The starting design is an antibody Fv set against a PDZ domain-containing protein from Flavobacteriales, possibly just one domain of it.

Target: MNNELPQFKVTLGIMPNYADTKDGMLIDGVSENRPAALAGIRAGDVLTRIGSCEVTEIYSYMNCLSKVNPGDELPITVLRDGEELTVNVKF

Starting design: VH: QVQLQESGPGLVKPSETLSLTCSISGVLLDELVWSWIRQSPGKGLEWIGYIWDRTKTNYNPSLKSRLTISVDTSKNQFSLKITSVTAADTAVYYCASSWTDLAPLLHYWGQGTPVTVSS VL: EIVLTQSPATLSVSPGGRASLSCRASQSKISFLSWYQQKPGQAPRLVIYGVSNLATDISPRFSGSRSGTDFNLTISRMQSGDFAVYFCQQISVRSATFGQGTKLEIK

Numbering is sequential along each chain, and binder residues are marked heavy or light. All structures and binding changes here are computed, and none is confirmed by measurement.

In heavy CDR-H3, Asp101 hydrogen-bonds to the backbone of target Leu12, Gly13 and Ile14, and to Tyr61, while heavy Leu102 rests against target Phe8 and Met62. Heavy Trp52 covers target Met15 and Gly29 to Ser31. Light Phe32 meets target Tyr18 and the helix bearing Ile58, Tyr59 and Met62. Each mutant is made from the working design, the best so far, and compared with it.

## Mutant 1

Q: Following heavy Asp101Glu, light Phe32Gly and light Val93Arg, is predicted binding preserved, improved or reduced?

A: Reduced. Heavy Glu101 keeps the aspartate's hydrogen bonds, but light Gly32 abandons target Tyr18, Ile58 and Met62, and light Arg93 only grazes target Asn17 and Tyr18. The missing aromatic ring is a likely cost, though no replacement is tested alone. The starting design stays.

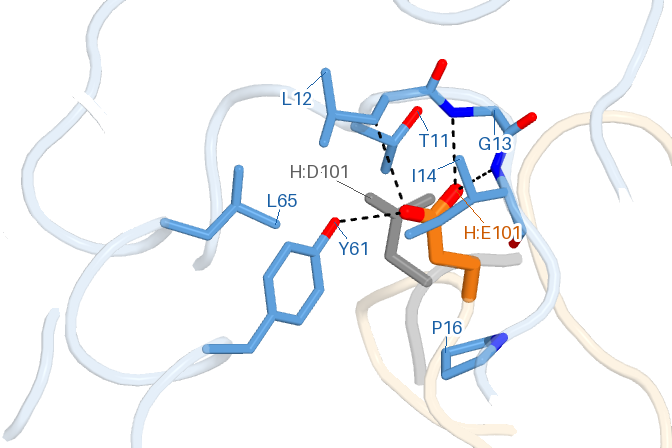
Heavy Asp101Glu near target Leu12, Gly13, Ile14 and Tyr61, with the old side chain gray, the new one orange and target residues blue. In every panel, a dashed line is a polar contact in that particular model; the text goes by what most predictions agree on, which may be fewer bonds.

## Mutant 2

Q: For heavy Thr100Val with heavy Leu102Phe, is my colleague right to expect poorer binding?

A: No, predicted binding is stronger. Heavy Val100 settles against target Ile14 and Met15, which threonine only brushed. Heavy Phe102 loses a backbone hydrogen bond to target Tyr18, but keeps Phe8 and Met62 and adds Leu5. Both plausibly suit these nonpolar surfaces, and both enter the working design.

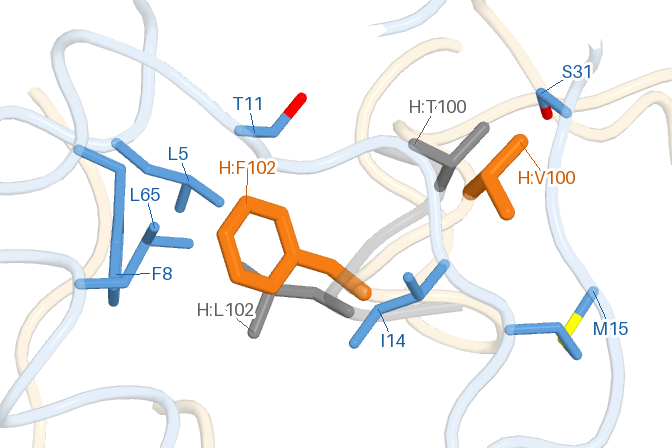
Heavy Thr100Val and Leu102Phe near target Leu5, Phe8, Ile14 and Met15.

## Mutant 3

Q: If we swap in heavy Trp99Asp and light Ser92Asp, does the modelled hold change?

A: Yes, it improves. Heavy Trp99 lay against target Met1 and Thr11. The aspartate leaves Met1 and hydrogen-bonds to Thr11, a bond heavy Asp101 gives up. A small polar partner may suit that threonine. Light position 92 has no lasting contact either way, but could contribute indirectly. Both replacements are kept.

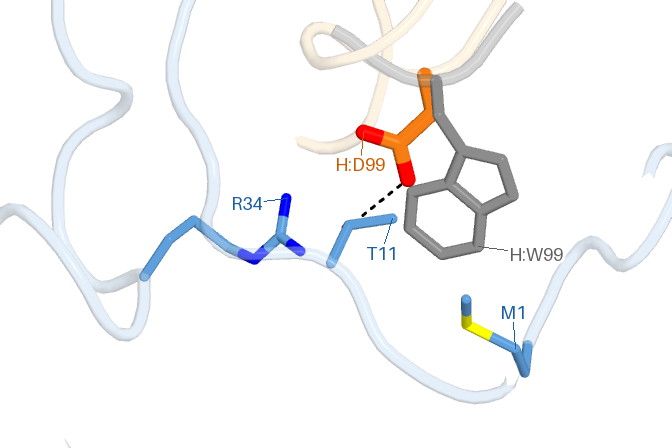
Heavy Trp99Asp near target Met1, Thr11 and Arg34.

## Mutant 4

Q: What becomes of predicted binding with heavy Asp101Asn and light Ile91Asn?

A: It falls sharply. Heavy Asn101 loses the bonds to target Leu12, Gly13, Ile14 and Tyr61, light Asn91 scarcely reaches target Tyr18, and the binder shifts. An amide has similar bulk to a carboxylate but probably accepts backbone NH groups less well. Neither replacement is kept.

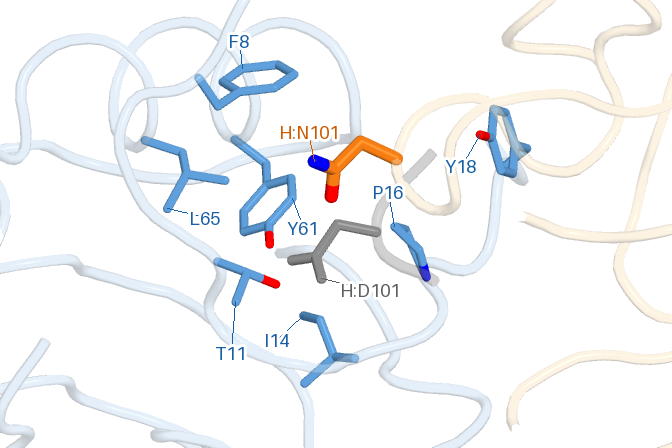
Heavy Asp101Asn near target Phe8, Ile14, Tyr18 and Tyr61.

## Mutant 5

Q: With light Ala55Asn and light Thr56His, my colleague expects weaker binding. Do you agree?

A: No, predicted binding is comparable. Light His56 trades a hydrogen bond to the target Glu4 backbone for contact with Pro6, and light position 55 remains marginal. This edge seems tolerant. The working design is unchanged.

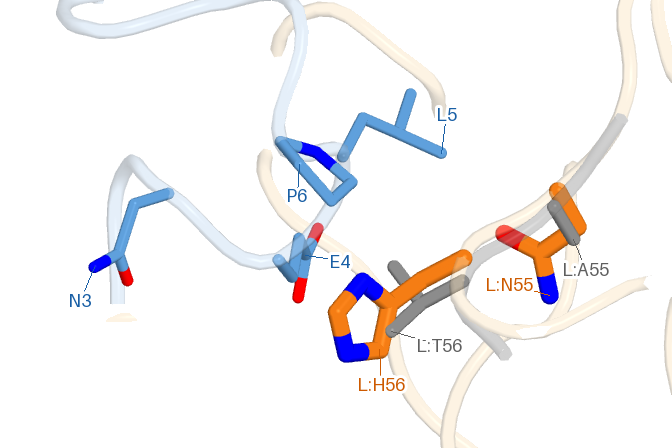
Light Ala55Asn and Thr56His near target Glu4, Leu5 and Pro6.

## Mutant 6

Q: Do heavy Thr55Gly, light Val51Thr and light Ser95Thr alter the predicted hold?

A: Not really. Light Thr51 gains a hydrogen bond to target Tyr59, which valine hardly touched, and the other two positions stay clear of the target. The new bond may merely replace one to water. None is carried forward.

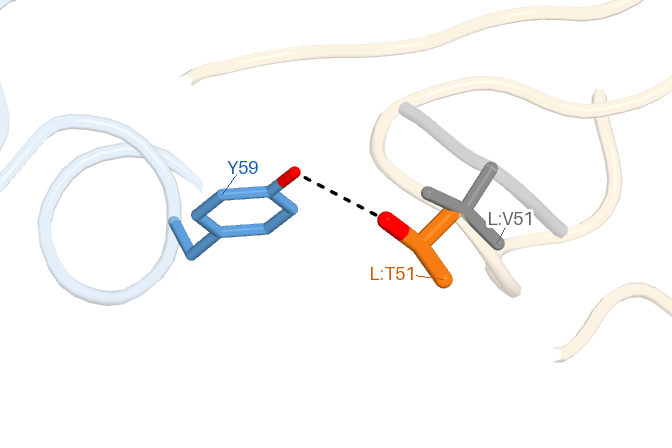
Light Val51Thr beside target Tyr59.

## Mutant 7

Q: After heavy Val33Trp and heavy Asp101Trp, is computed binding preserved, improved or reduced?

A: Greatly reduced. Heavy Trp33 gains contact with target Met15, but heavy Trp101 retains only target Thr11 and none of the aspartate's hydrogen bonds. The binder moves, and heavy Tyr50 leaves target Met15. An indole seems unable to stand in for the carboxylate. Both are dropped.

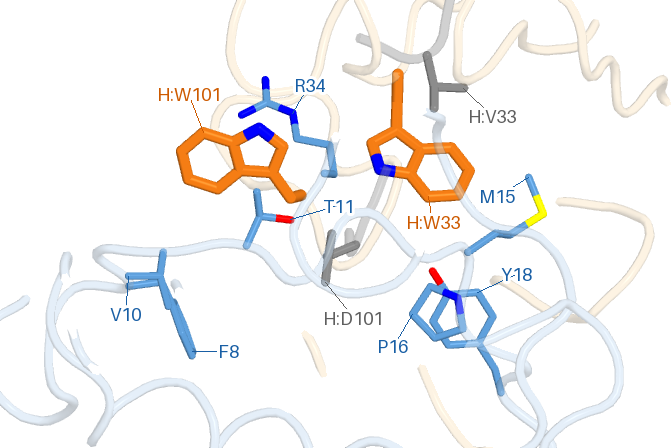
Heavy Val33Trp and Asp101Trp near target Thr11, Met15 and Tyr18.

## Mutant 8

Q: Given heavy Asp101Gln and light Val93Ile, would you share my colleague's expectation of poorer binding?

A: Yes, the predicted loss is large. Heavy Gln101 hydrogen-bonds to target Thr11 instead of the Leu12 to Ile14 backbone, light Ile93 loses a backbone bond to target Tyr18, and the binder repositions. Again a neutral amide appears a poor substitute. The working design stays.

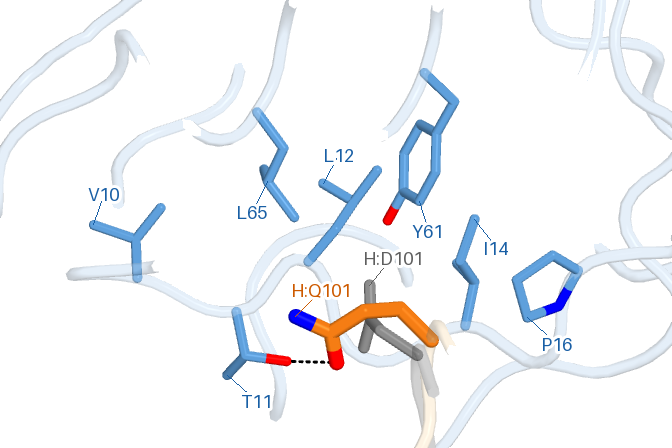
Heavy Asp101Gln near target Thr11, Pro16, Tyr61 and Leu65.

## Mutant 9

Q: If we introduce heavy Trp52Ser and light Val93Ile, does the modelled grip differ?

A: Yes, it loosens. Heavy Trp52 spanned target Met15, Gly29, Val30 and Ser31, whereas serine just skims Met15. That patch probably needs a broad side chain, though light Ile93 again loses the bond to target Tyr18 and may share the cost. Neither is retained.

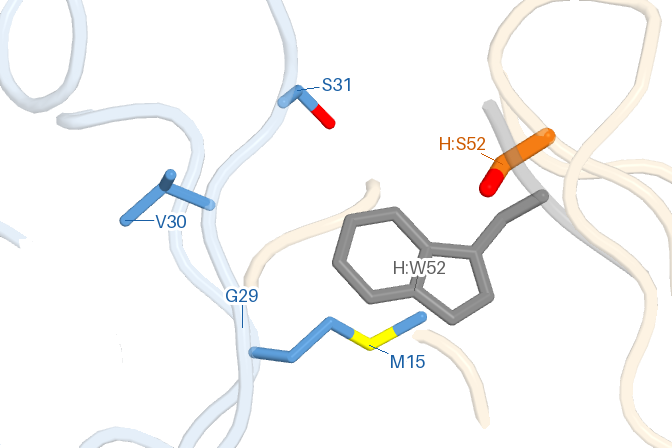
Heavy Trp52Ser near target Met15, Gly29, Val30 and Ser31.

## Mutant 10

Q: How does predicted binding fare with heavy Phe102Thr and heavy Tyr108Phe?

A: It is much reduced. Heavy Thr102 still touches target Phe8 and Met62 but no longer Leu5 or Thr11, and heavy position 108 moves from target Glu4 to Leu5. A small polar residue likely underfills the hydrophobic site at heavy 102. Both are discarded.

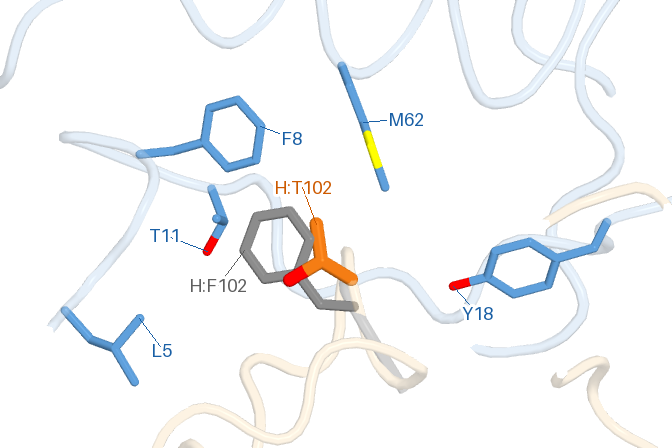
Heavy Phe102Thr near target Leu5, Phe8, Thr11 and Met62.

## Mutant 11

Q: Take heavy Asp99Tyr, Ala103Pro and His107Gly. Is the predicted binding weaker, as my colleague supposes?

A: Yes, it is. Heavy Tyr99 touches target Leu5 and Thr11 without the hydrogen bond. Heavy Pro103, lacking a backbone NH, loses the bond to target Tyr18 and also leaves Met15. Heavy Gly107 all but releases target Glu4 and Leu5. Any of these could matter, and none is kept.

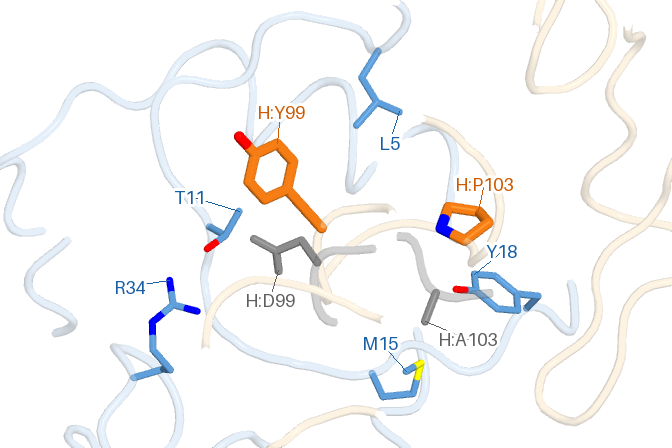
Heavy Asp99Tyr and Ala103Pro near target Leu5, Thr11, Met15 and Tyr18.

## Mutant 12

Q: With heavy Asp101Glu, heavy Phe102His and light Arg94Lys, is the computed hold any different?

A: Yes, it is far weaker. Heavy Glu101 still bonds to the target Leu12 to Ile14 backbone, but not to Tyr61. Heavy His102 leaves target Leu5 and Met62, light Lys94 loses arginine's salt bridge to target Asp28, and the binder shifts. Keeping those backbone bonds is apparently not enough. The working design stands.

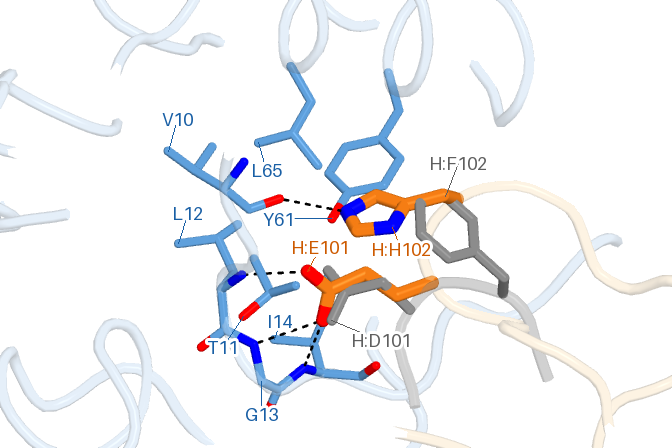
Heavy Asp101Glu and Phe102His near target Val10, Leu12, Ile14 and Tyr61.

## Mutant 13

Q: Do light Leu33Val and light Val93Asp preserve, improve or reduce predicted binding?

A: They reduce it. Light Val33 loses a faint contact with target Tyr59, light Asp93 loses the backbone bond to target Tyr18, and the binder moves. Since that bond needs no side chain, a change in loop placement may be responsible. Neither is adopted.

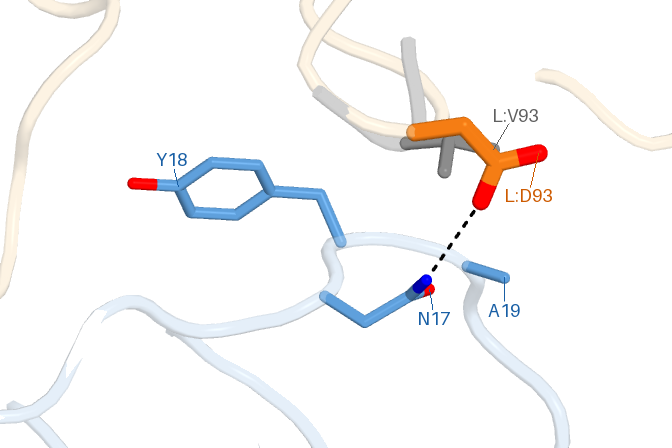
Light Val93Asp near target Asn17, Tyr18 and Ala19.

## Mutant 14

Q: For heavy Phe102His with light Asn53Lys, my colleague anticipates poorer binding. What is your opinion?

A: The prediction agrees, by a wide margin. The binder shifts, and heavy His102 leaves the site around target Phe8 and Met62 for Ile14, Met15 and a hydrogen bond to Ser31. Light Lys53 gains contact with target Tyr59. Histidine is probably too polar for phenylalanine's site. Both are set aside.

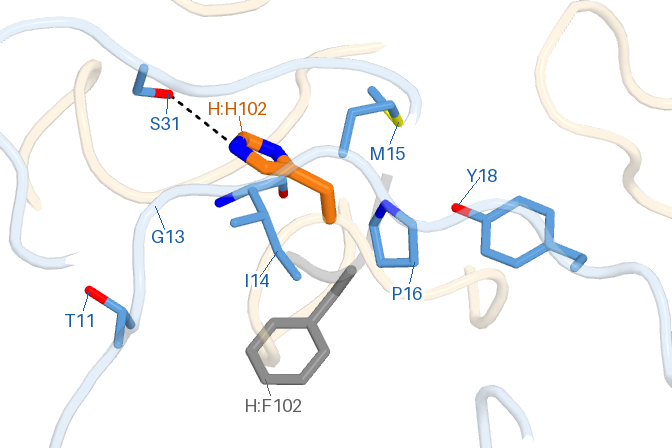
Heavy Phe102His near target Ile14, Met15 and Ser31.

## Mutant 15

Q: If we swap in heavy Leu28Ser, light Ser31Leu and light Ile91Met, does the predicted hold change?

A: Yes, it strengthens. Heavy position 28 stays off the target, light Leu31 keeps the backbone bond to target Tyr59, and light Met91 touches target Tyr18 less than isoleucine did. Heavy Phe102 exchanges target Leu5 and Thr11 for Ile58 and Tyr61, but the contacts do not clearly explain the gain. All three are kept.

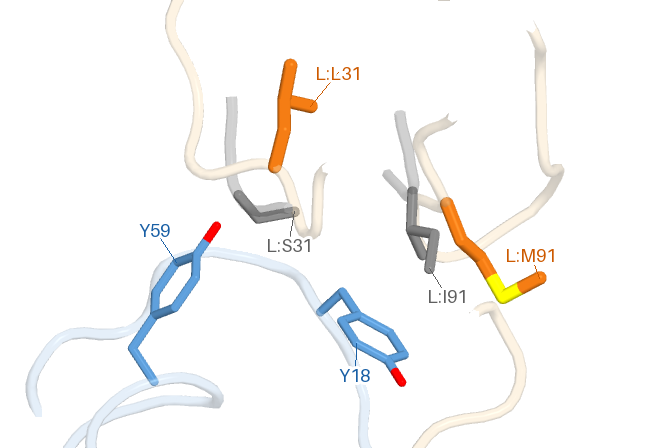
Light Ser31Leu and Ile91Met near target Tyr18 and Tyr59.

## What the target wants

Mutant 15 is the best design, with a confidently modelled interface and far stronger predicted binding than the start. It carries heavy Leu28Ser, Trp99Asp, Thr100Val and Leu102Phe, plus light Ser31Leu, Ile91Met and Ser92Asp.

Final design: VH: QVQLQESGPGLVKPSETLSLTCSISGVSLDELVWSWIRQSPGKGLEWIGYIWDRTKTNYNPSLKSRLTISVDTSKNQFSLKITSVTAADTAVYYCASSDVDFAPLLHYWGQGTPVTVSS VL: EIVLTQSPATLSVSPGGRASLSCRASQSKILFLSWYQQKPGQAPRLVIYGVSNLATDISPRFSGSRSGTDFNLTISRMQSGDFAVYFCQQMDVRSATFGQGTKLEIK

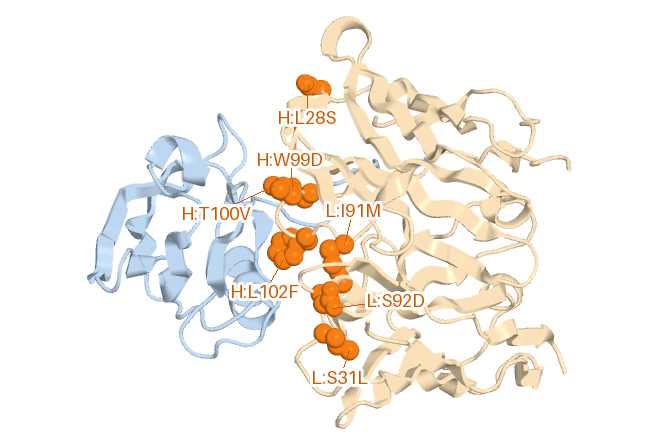
The final complex, with the target pale blue, the binder pale orange and side chains that differ from the start as orange spheres.

Replacements always came in groups, so each position's role is an inference. The predictions favor aspartate at heavy 101, hydrogen-bonded to the target Leu12 to Ile14 backbone and Tyr61. They favor nonpolar neighbors: valine at heavy 100 against target Ile14 and Met15, and phenylalanine at heavy 102 among target Phe8, Ile58, Tyr61, Met62 and Leu65. Aspartate also fares better than aromatics at heavy 99, although its bond to target Thr11 does not persist in the final model.

Around this core, they favor broad aromatics at heavy 52, over target Met15, and at light 32, against target Tyr18, Ile58 and Met62, along with valine at light 93. They argue against replacing heavy Asp101, even with close relatives, placing polar residues at heavy 102, or shrinking those two flanking aromatics.